# Side-chain swaps in a minibinder against PhzA

The target is phenazine biosynthesis protein PhzA from Pseudomonas fluorescens.

Target sequence: MPGSLSSGGFNDHLELRRKNRATVDQYMRTNGEDRLRRHELFTPDGSGGSWNTETGEPLVFKGHAKLAALGVWLHQCFPDWQWHNVRVFETDNPNHFWVESDGRGTTRVPGYPEGYCENHYIHSFELDNGKITQNREFMNPFEQLRALGIPVPKIKREGIPAS

Starting binder sequence: SEDEDEKLVEIMVAVIEFFFPGGSDNNAELKIKFVLQALKKLKTKELVDRVREKAKKEFPGLSPKVMSLLNKAFEELKKEL

Computed backbone of the complex, before any changes:
Amino acid sequence: MPGSLSSGGFNDHLELRRKNRATVDQYMRTNGEDRLRRHELFTPDGSGGSWNTETGEPLVFKGHAKLAALGVWLHQCFPDWQWHNVRVFETDNPNHFWVESDGRGTTRVPGYPEGYCENHYIHSFELDNGKITQNREFMNPFEQLRALGIPVPKIKREGIPAS
Amino acid sequence: SEDEDEKLVEIMVAVIEFFFPGGSDNNAELKIKFVLQALKKLKTKELVDRVREKAKKEFPGLSPKVMSLLNKAFEELKKEL
Repeated sequence: MPGSLSSGGFNDHLELRRKNRATVDQYMRTNGEDRLRRHELFTPDGSGGSWNTETGEPLVFKGHAKLAALGVWLHQCFPDWQWHNVRVFETDNPNHFWVESDGRGTTRVPGYPEGYCENHYIHSFELDNGKITQNREFMNPFEQLRALGIPVPKIKREGIPAS
Repeated sequence: SEDEDEKLVEIMVAVIEFFFPGGSDNNAELKIKFVLQALKKLKTKELVDRVREKAKKEFPGLSPKVMSLLNKAFEELKKEL
């Protein structure tokens, strides 16, 4: 009888990796009005969000309706946002990717002066058969505050060793 | 299709909640302009009315100011349909 052999390591699931990678690449290429449909890259119960908040708790949007609403807000508040210098890192899990990138764009958030954001990002992606189940965004929140015109106090580094 | 229409209605109700969390009226005049721009995806008076009724049912805590602004936005949109 043909044996049921357990396969491990990177080479397992090469087609799954390619399918998942294509979705990650599409996410990082989504700009302009295409962001209004970015939620379609997620599973129906998938979530995305930011891990850098003023409360210390993640801001998470679960499901297509909430993810689509986030897409609307992002499109209107960051109308010319673009990702740059995108580097995708595959892991030994075919369903898990990390991405380093830069992001830039005009900020037009209600209640704040119009500004410009230039920042550095890490995105974590977990997927199921080519659809995102969870996306987590990490970035430098001080750059976001500056872009919104919110003062960021200078941190005194007296007594802290220099790199 | 009706499946696509219902998804669009759900998205637009979520947009209203996203811009007015907890019924807050902070910067309501500015926020309503953004909401109206999103609502322009609604292509029939019937869909506009469905969003209005669902938002009214799901967000009873919206302030009178926000409700007035939303009603004006819905009527403005219906005039163009």

Every structure and outcome here comes from a structure prediction model, and none has been measured in a binding experiment.

## Mutant 1: V15L

V15L scores far below the starting design. V15 sits on the binder's first helix, where it rests against target residues A69 and V72. With leucine there, the model cannot place the binder with confidence, so there are no new contacts to compare. Leucine is just one carbon larger than valine, but it branches farther from the backbone and reaches farther out. That shape may fit poorly where the two helices meet.

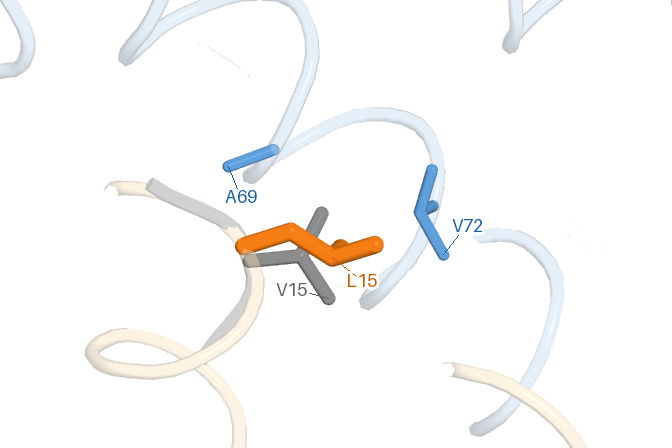
The V15L swap beside target A69 and V72, with the old side chain in gray, the new one in orange and target residues in blue. Each close-up shows one of several predicted models, with close polar atoms joined by dashes; a bond that most other predictions lack is treated as absent in the text.

## Mutant 2: I11L/V15M/F19Y

I11L/V15M/F19Y is predicted to be harmless but no improvement, so the starting design stays. All three swaps lie on the first helix. L11 keeps the contact that I11 makes with target A68 and adds A69, while M15 meets A69 and V72 just as valine does. Y19 retains phenylalanine's contact with target W73 and also reaches Q76, forming a hydrogen bond. Elsewhere, binder N27 gains target G111, while binder A14 and F34 lose target A65 and C77, respectively.

Position 15 can evidently hold a longer side chain in this combination, perhaps because unbranched methionine can bend to fit. An unchanged total may also hide gains and losses that cancel.

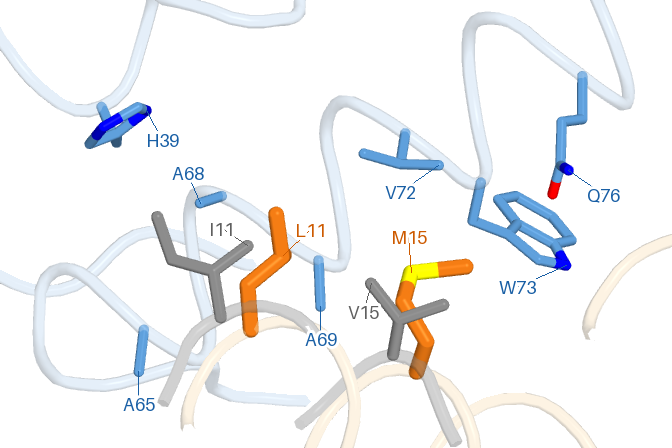
The I11L and V15M swaps, with target residues including A68, A69 and V72.

## Mutant 3: A55L

Predicted affinity stays about the same with A55L, and the swap is not kept. Position 55 is on the binder's third helix, and neither alanine nor leucine makes a lasting contact with PhzA. The added hydrophobic surface appears to have nothing on the target to cover.

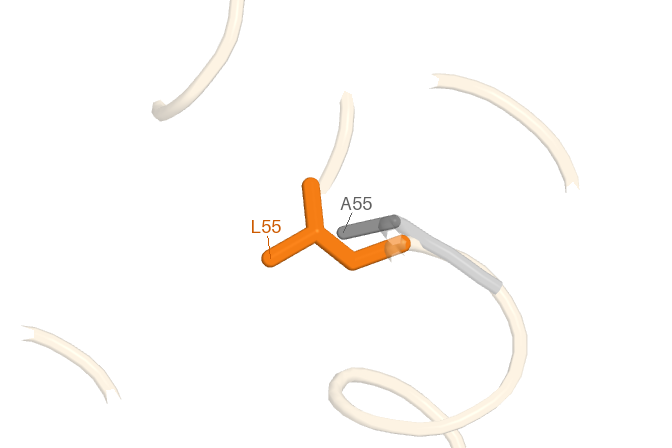
The A55L swap, with no target residue near enough to be drawn.

## Mutant 4: K31W

K31W makes the binder less likely to bind, by the model, and is dropped. K31, on the second helix, lies against target P110; lysine is charged at its tip, but its carbon chain can pack against a proline ring. Tryptophan gives up that contact and only grazes target W73.

The binder also shifts on the target. Its I11, F19 and F34 pick up target H64, V72 and W73, respectively, but V15 loses A69 and F18 loses both L70 and W73. A plausible reading is that the bulky indole disturbs the seating of both helices, and the new contacts do not repay the loss.

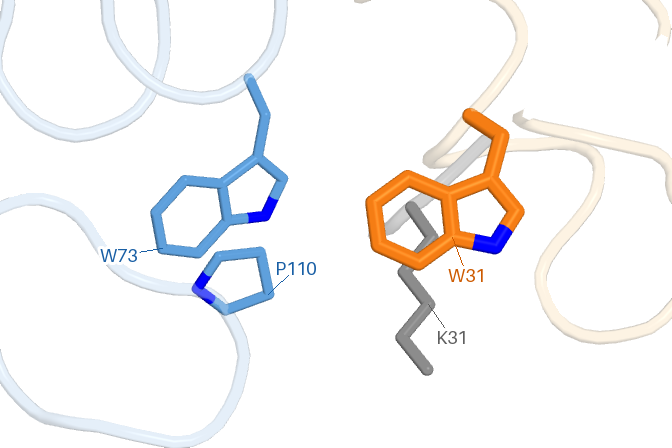
The K31W swap with target W73 and P110.

## Mutant 5: F18Y/F19E/F34N

F18Y/F19E/F34N is predicted to be very harmful, and the starting design remains the best so far. Before the swaps, binder F18 nestles among target F61, A69, L70 and W73, and F19 also touches W73. F34, on the second helix, contacts target Q76, C77 and P110, with a backbone hydrogen bond to Q76. The mutant has no reliable modelled placement.

Each swap puts a polar group where a nonpolar ring was packed. Burying such groups costs them their contact with water, which could explain the result, although the blame cannot be assigned to any one swap.

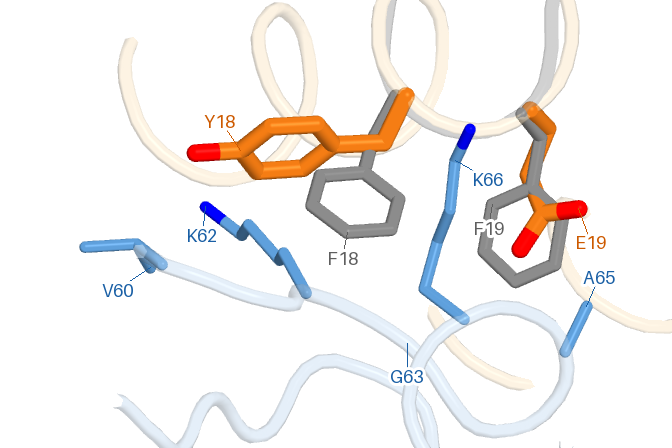
The F18Y and F19E swaps, with the old binder laid onto the new pose near target V60, K62, G63, A65 and K66.

## Mutant 6: A38Q

A38Q scores level with the starting design and is not carried forward. On the second helix, A38 only brushes target V72 and Q76, whereas the longer glutamine packs against V72. Binder I11 gains target A65, F19 gains V72, and E17 forms a salt bridge with target K66. In exchange, binder K31 loses P110, and F34 loses C77 and its backbone hydrogen bond to Q76. Gains along the first helix seem to be offset by losses along the second.

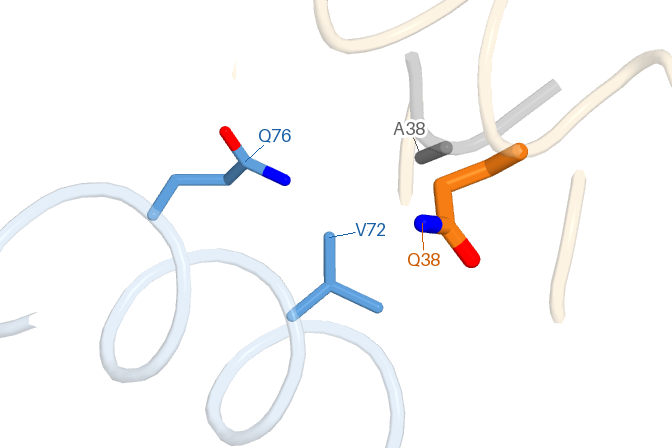
The A38Q swap next to target V72 and Q76.

## Mutant 7: F19Y

With F19Y alone, predicted affinity increases greatly, and this mutant becomes the best design so far. The ring at binder position 19 still lies against target W73, and the added hydroxyl allows a hydrogen bond to target Q76. Tyrosine probably suits this spot because it serves two unlike neighbours, an aromatic indole and a polar amide.

Mutant 2 contains the same swap and the same hydrogen bond without a net gain. This suggests that I11L, V15M or the pair cancels the benefit there.

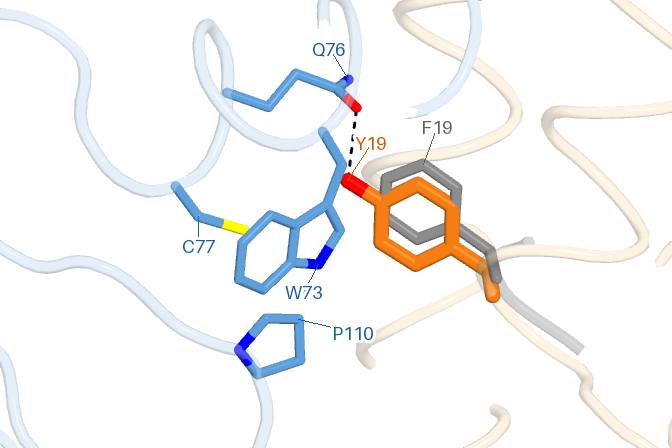
The F19Y swap among target W73, Q76, C77 and P110.

## Mutant 8: Y19F/F59S

Y19F/F59S scores far below the best design so far, which therefore keeps Y19 and F59. Going back to phenylalanine preserves the contact with target W73 but removes the hydrogen bond to Q76. Position 59, in a binder loop, has no consistent target contact as either phenylalanine or serine. Given mutant 7, the missing hydroxyl is the likely cause, though an effect of F59S on the binder's own fold cannot be excluded.

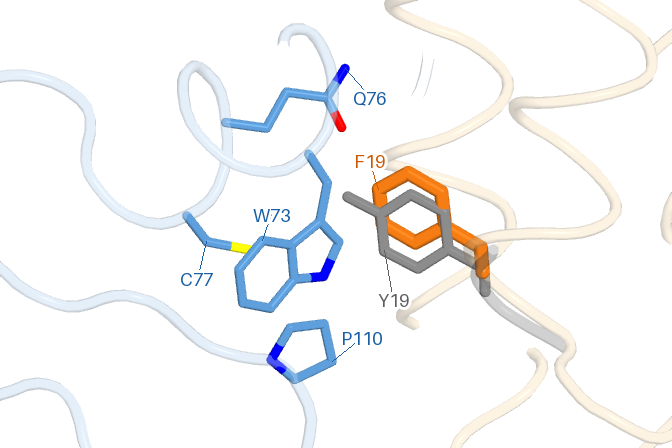
The Y19F swap among target W73, Q76, C77 and P110.

## Mutant 9: N27H/L30E

N27H/L30E is predicted to be helpful, and both swaps join Y19 in the best design so far. N27, in a binder loop, makes only glancing contact with target P110 and G111, while histidine settles against G111. On the second helix, E30 keeps leucine's contact with P110 and adds a hydrogen bond to the backbone of G111.

Glycine has no side chain, so its backbone is open both to a flat ring and to a hydrogen-bond partner. Glutamate can accept that bond while its methylene groups lie against the proline. Either swap, or both, may supply the gain.

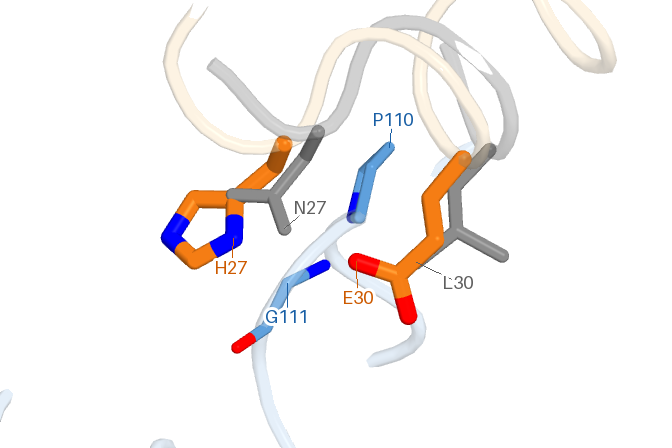
The N27H and L30E swaps beside target P110 and G111.

## Mutant 10: E10D/H27F/E30L

The E10D/H27F/E30L mutant is about as likely to bind, by the model, as the best design so far, and is not adopted. Position 10, on the first helix, scarcely reaches target A65 with either acidic side chain. F27 keeps histidine's contact with target G111 and extends to Y112. L30 still meets P110 but cannot make glutamate's hydrogen bond to G111. Extra ring packing may compensate for the lost bond, which would mean there is more than one way to engage this target loop.

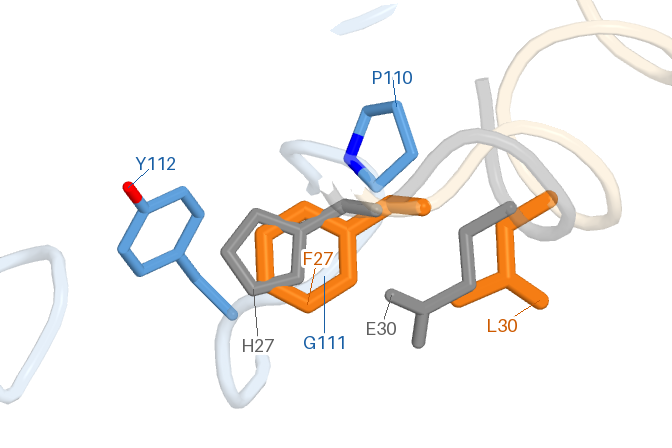
The H27F and E30L swaps with target P110, G111 and Y112.

## Mutant 11: D3E/F18I/Q37E

D3E/F18I/Q37E scores above the best design so far, and all three swaps are carried forward. Position 3, early in the first helix, makes no steady target contact before or after. Position 37, on the second helix, only skims target Q76 as either glutamine or glutamate. I18 touches the same target residues as F18, namely F61, A69, L70 and W73, and binder A14 loses its contact with target A65.

These contacts do not explain the gain. The smaller isoleucine might fit the hydrophobic patch more comfortably, but it is not tested alone.

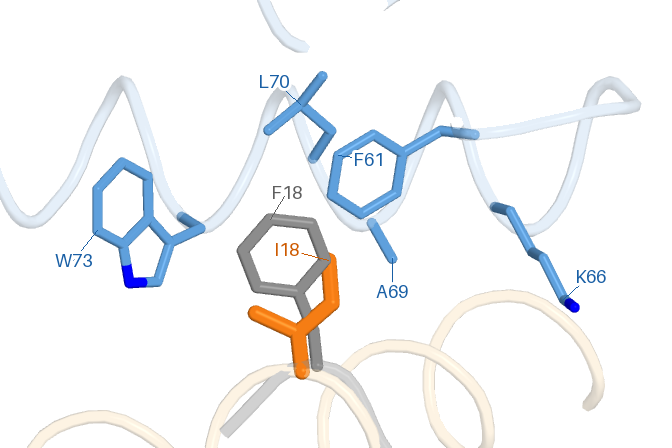
The F18I swap among target F61, K66, A69, L70 and W73.

## Mutant 12: E10N/V15W/E30V

Predicted affinity decreases sharply with E10N/V15W/E30V, and the mutant is set aside. In the best design so far, binder E10 hardly touches target A65, V15 fits against A69 and V72, and E30 engages P110 and the G111 backbone. After the swaps, the model finds no dependable binding arrangement.

Tryptophan is much larger than valine and may hold the helices apart, in line with mutant 1. Valine at position 30 also has no side-chain group for a hydrogen bond, so the damage may have several sources.

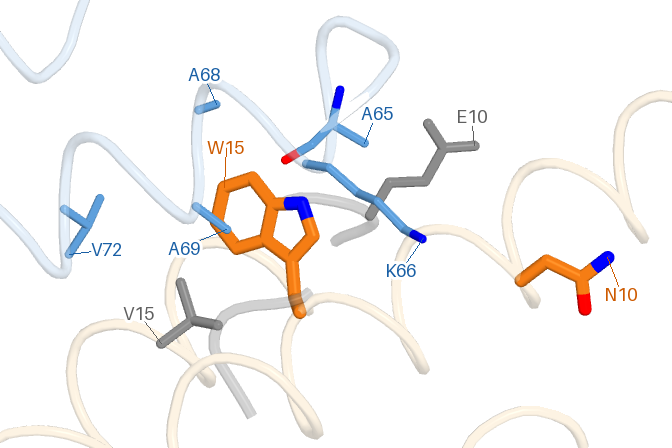
The V15W and E10N swaps near target A65, K66, A68, A69 and V72.

## Mutant 13: E37T

E37T is predicted to be harmless, with no gain, so E37 stays. Threonine, like glutamate, makes only slight contact with target Q76, and the negative charge at this edge of the interface seems dispensable. Binder E30 also loses its hydrogen bond to the backbone of target G111 at no evident cost, a reason for caution in crediting mutant 9 to that bond alone.

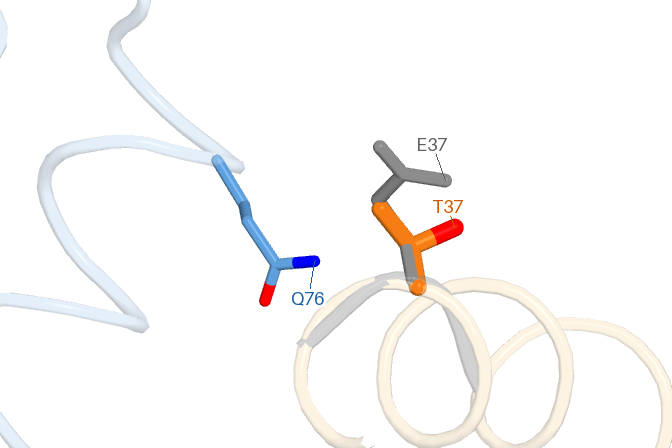
The E37T swap beside target Q76.

## Mutant 14: I18F/F34M

I18F/F34M scores below the best design so far and is not kept. F18 contacts target F61, A69, L70 and W73, as isoleucine does. M34 preserves phenylalanine's packing with target Q76 and P110 and the backbone hydrogen bond to Q76, but loses C77. Binder Y19 also loses a contact with P110.

A flexible methionine may fill the space between the target's helix and loop less well than a flat ring. The swap at position 18 also undoes part of mutant 11, however, so either change could be responsible.

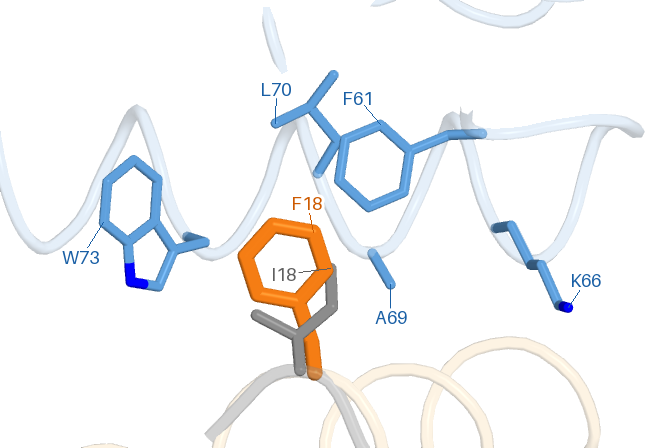
The I18F swap among target F61, K66, A69, L70 and W73.

## The final design

The best design overall is mutant 11, which carries D3E/F18I/F19Y/N27H/L30E/Q37E relative to the start. It scores far above the starting design, and its interface is predicted with confidence.

Final binder sequence: SEEEDEKLVEIMVAVIEIYFPGGSDNHAEEKIKFVLEALKKLKTKELVDRVREKAKKEFPGLSPKVMSLLNKAFEELKKEL

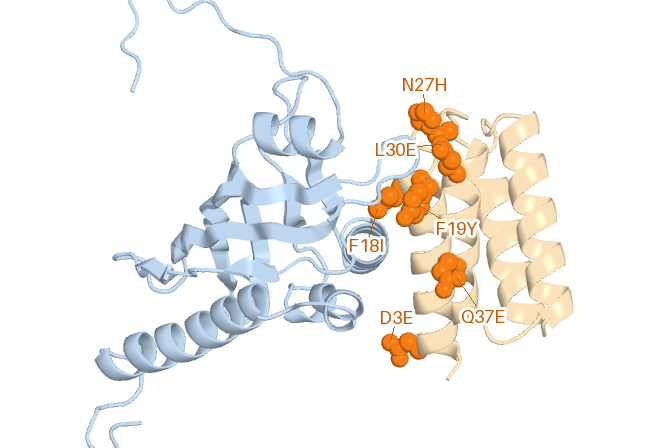
The final complex, with the target in pale blue, the binder in pale orange and the side chains that differ from the start as orange spheres.

## What PhzA wants from a binder

The predictions favor a hydrophobic face on the binder's first helix: I11 against target A68, a compact V15 against A69 and V72, and isoleucine or phenylalanine at position 18 against F61, A69, L70 and W73. The clearest single gain comes from tyrosine at position 19, which packs with target W73 and P110 and hydrogen-bonds to Q76.

The binder's second helix and the loop before it cover the rest of the site. Here the predictions favor F34 against target Q76, C77 and P110, and K31 alongside P110. They also favor a ring at position 27 against target G111, either histidine paired with E30 or phenylalanine paired with L30. The single swaps at binder positions 37, 38 and 55 make little difference.

The model disfavors leucine at position 15 and tryptophan at position 31. On the weaker evidence of combined swaps, it also argues against tryptophan at 15, methionine at 34, and making positions 18, 19 and 34 more polar all at once.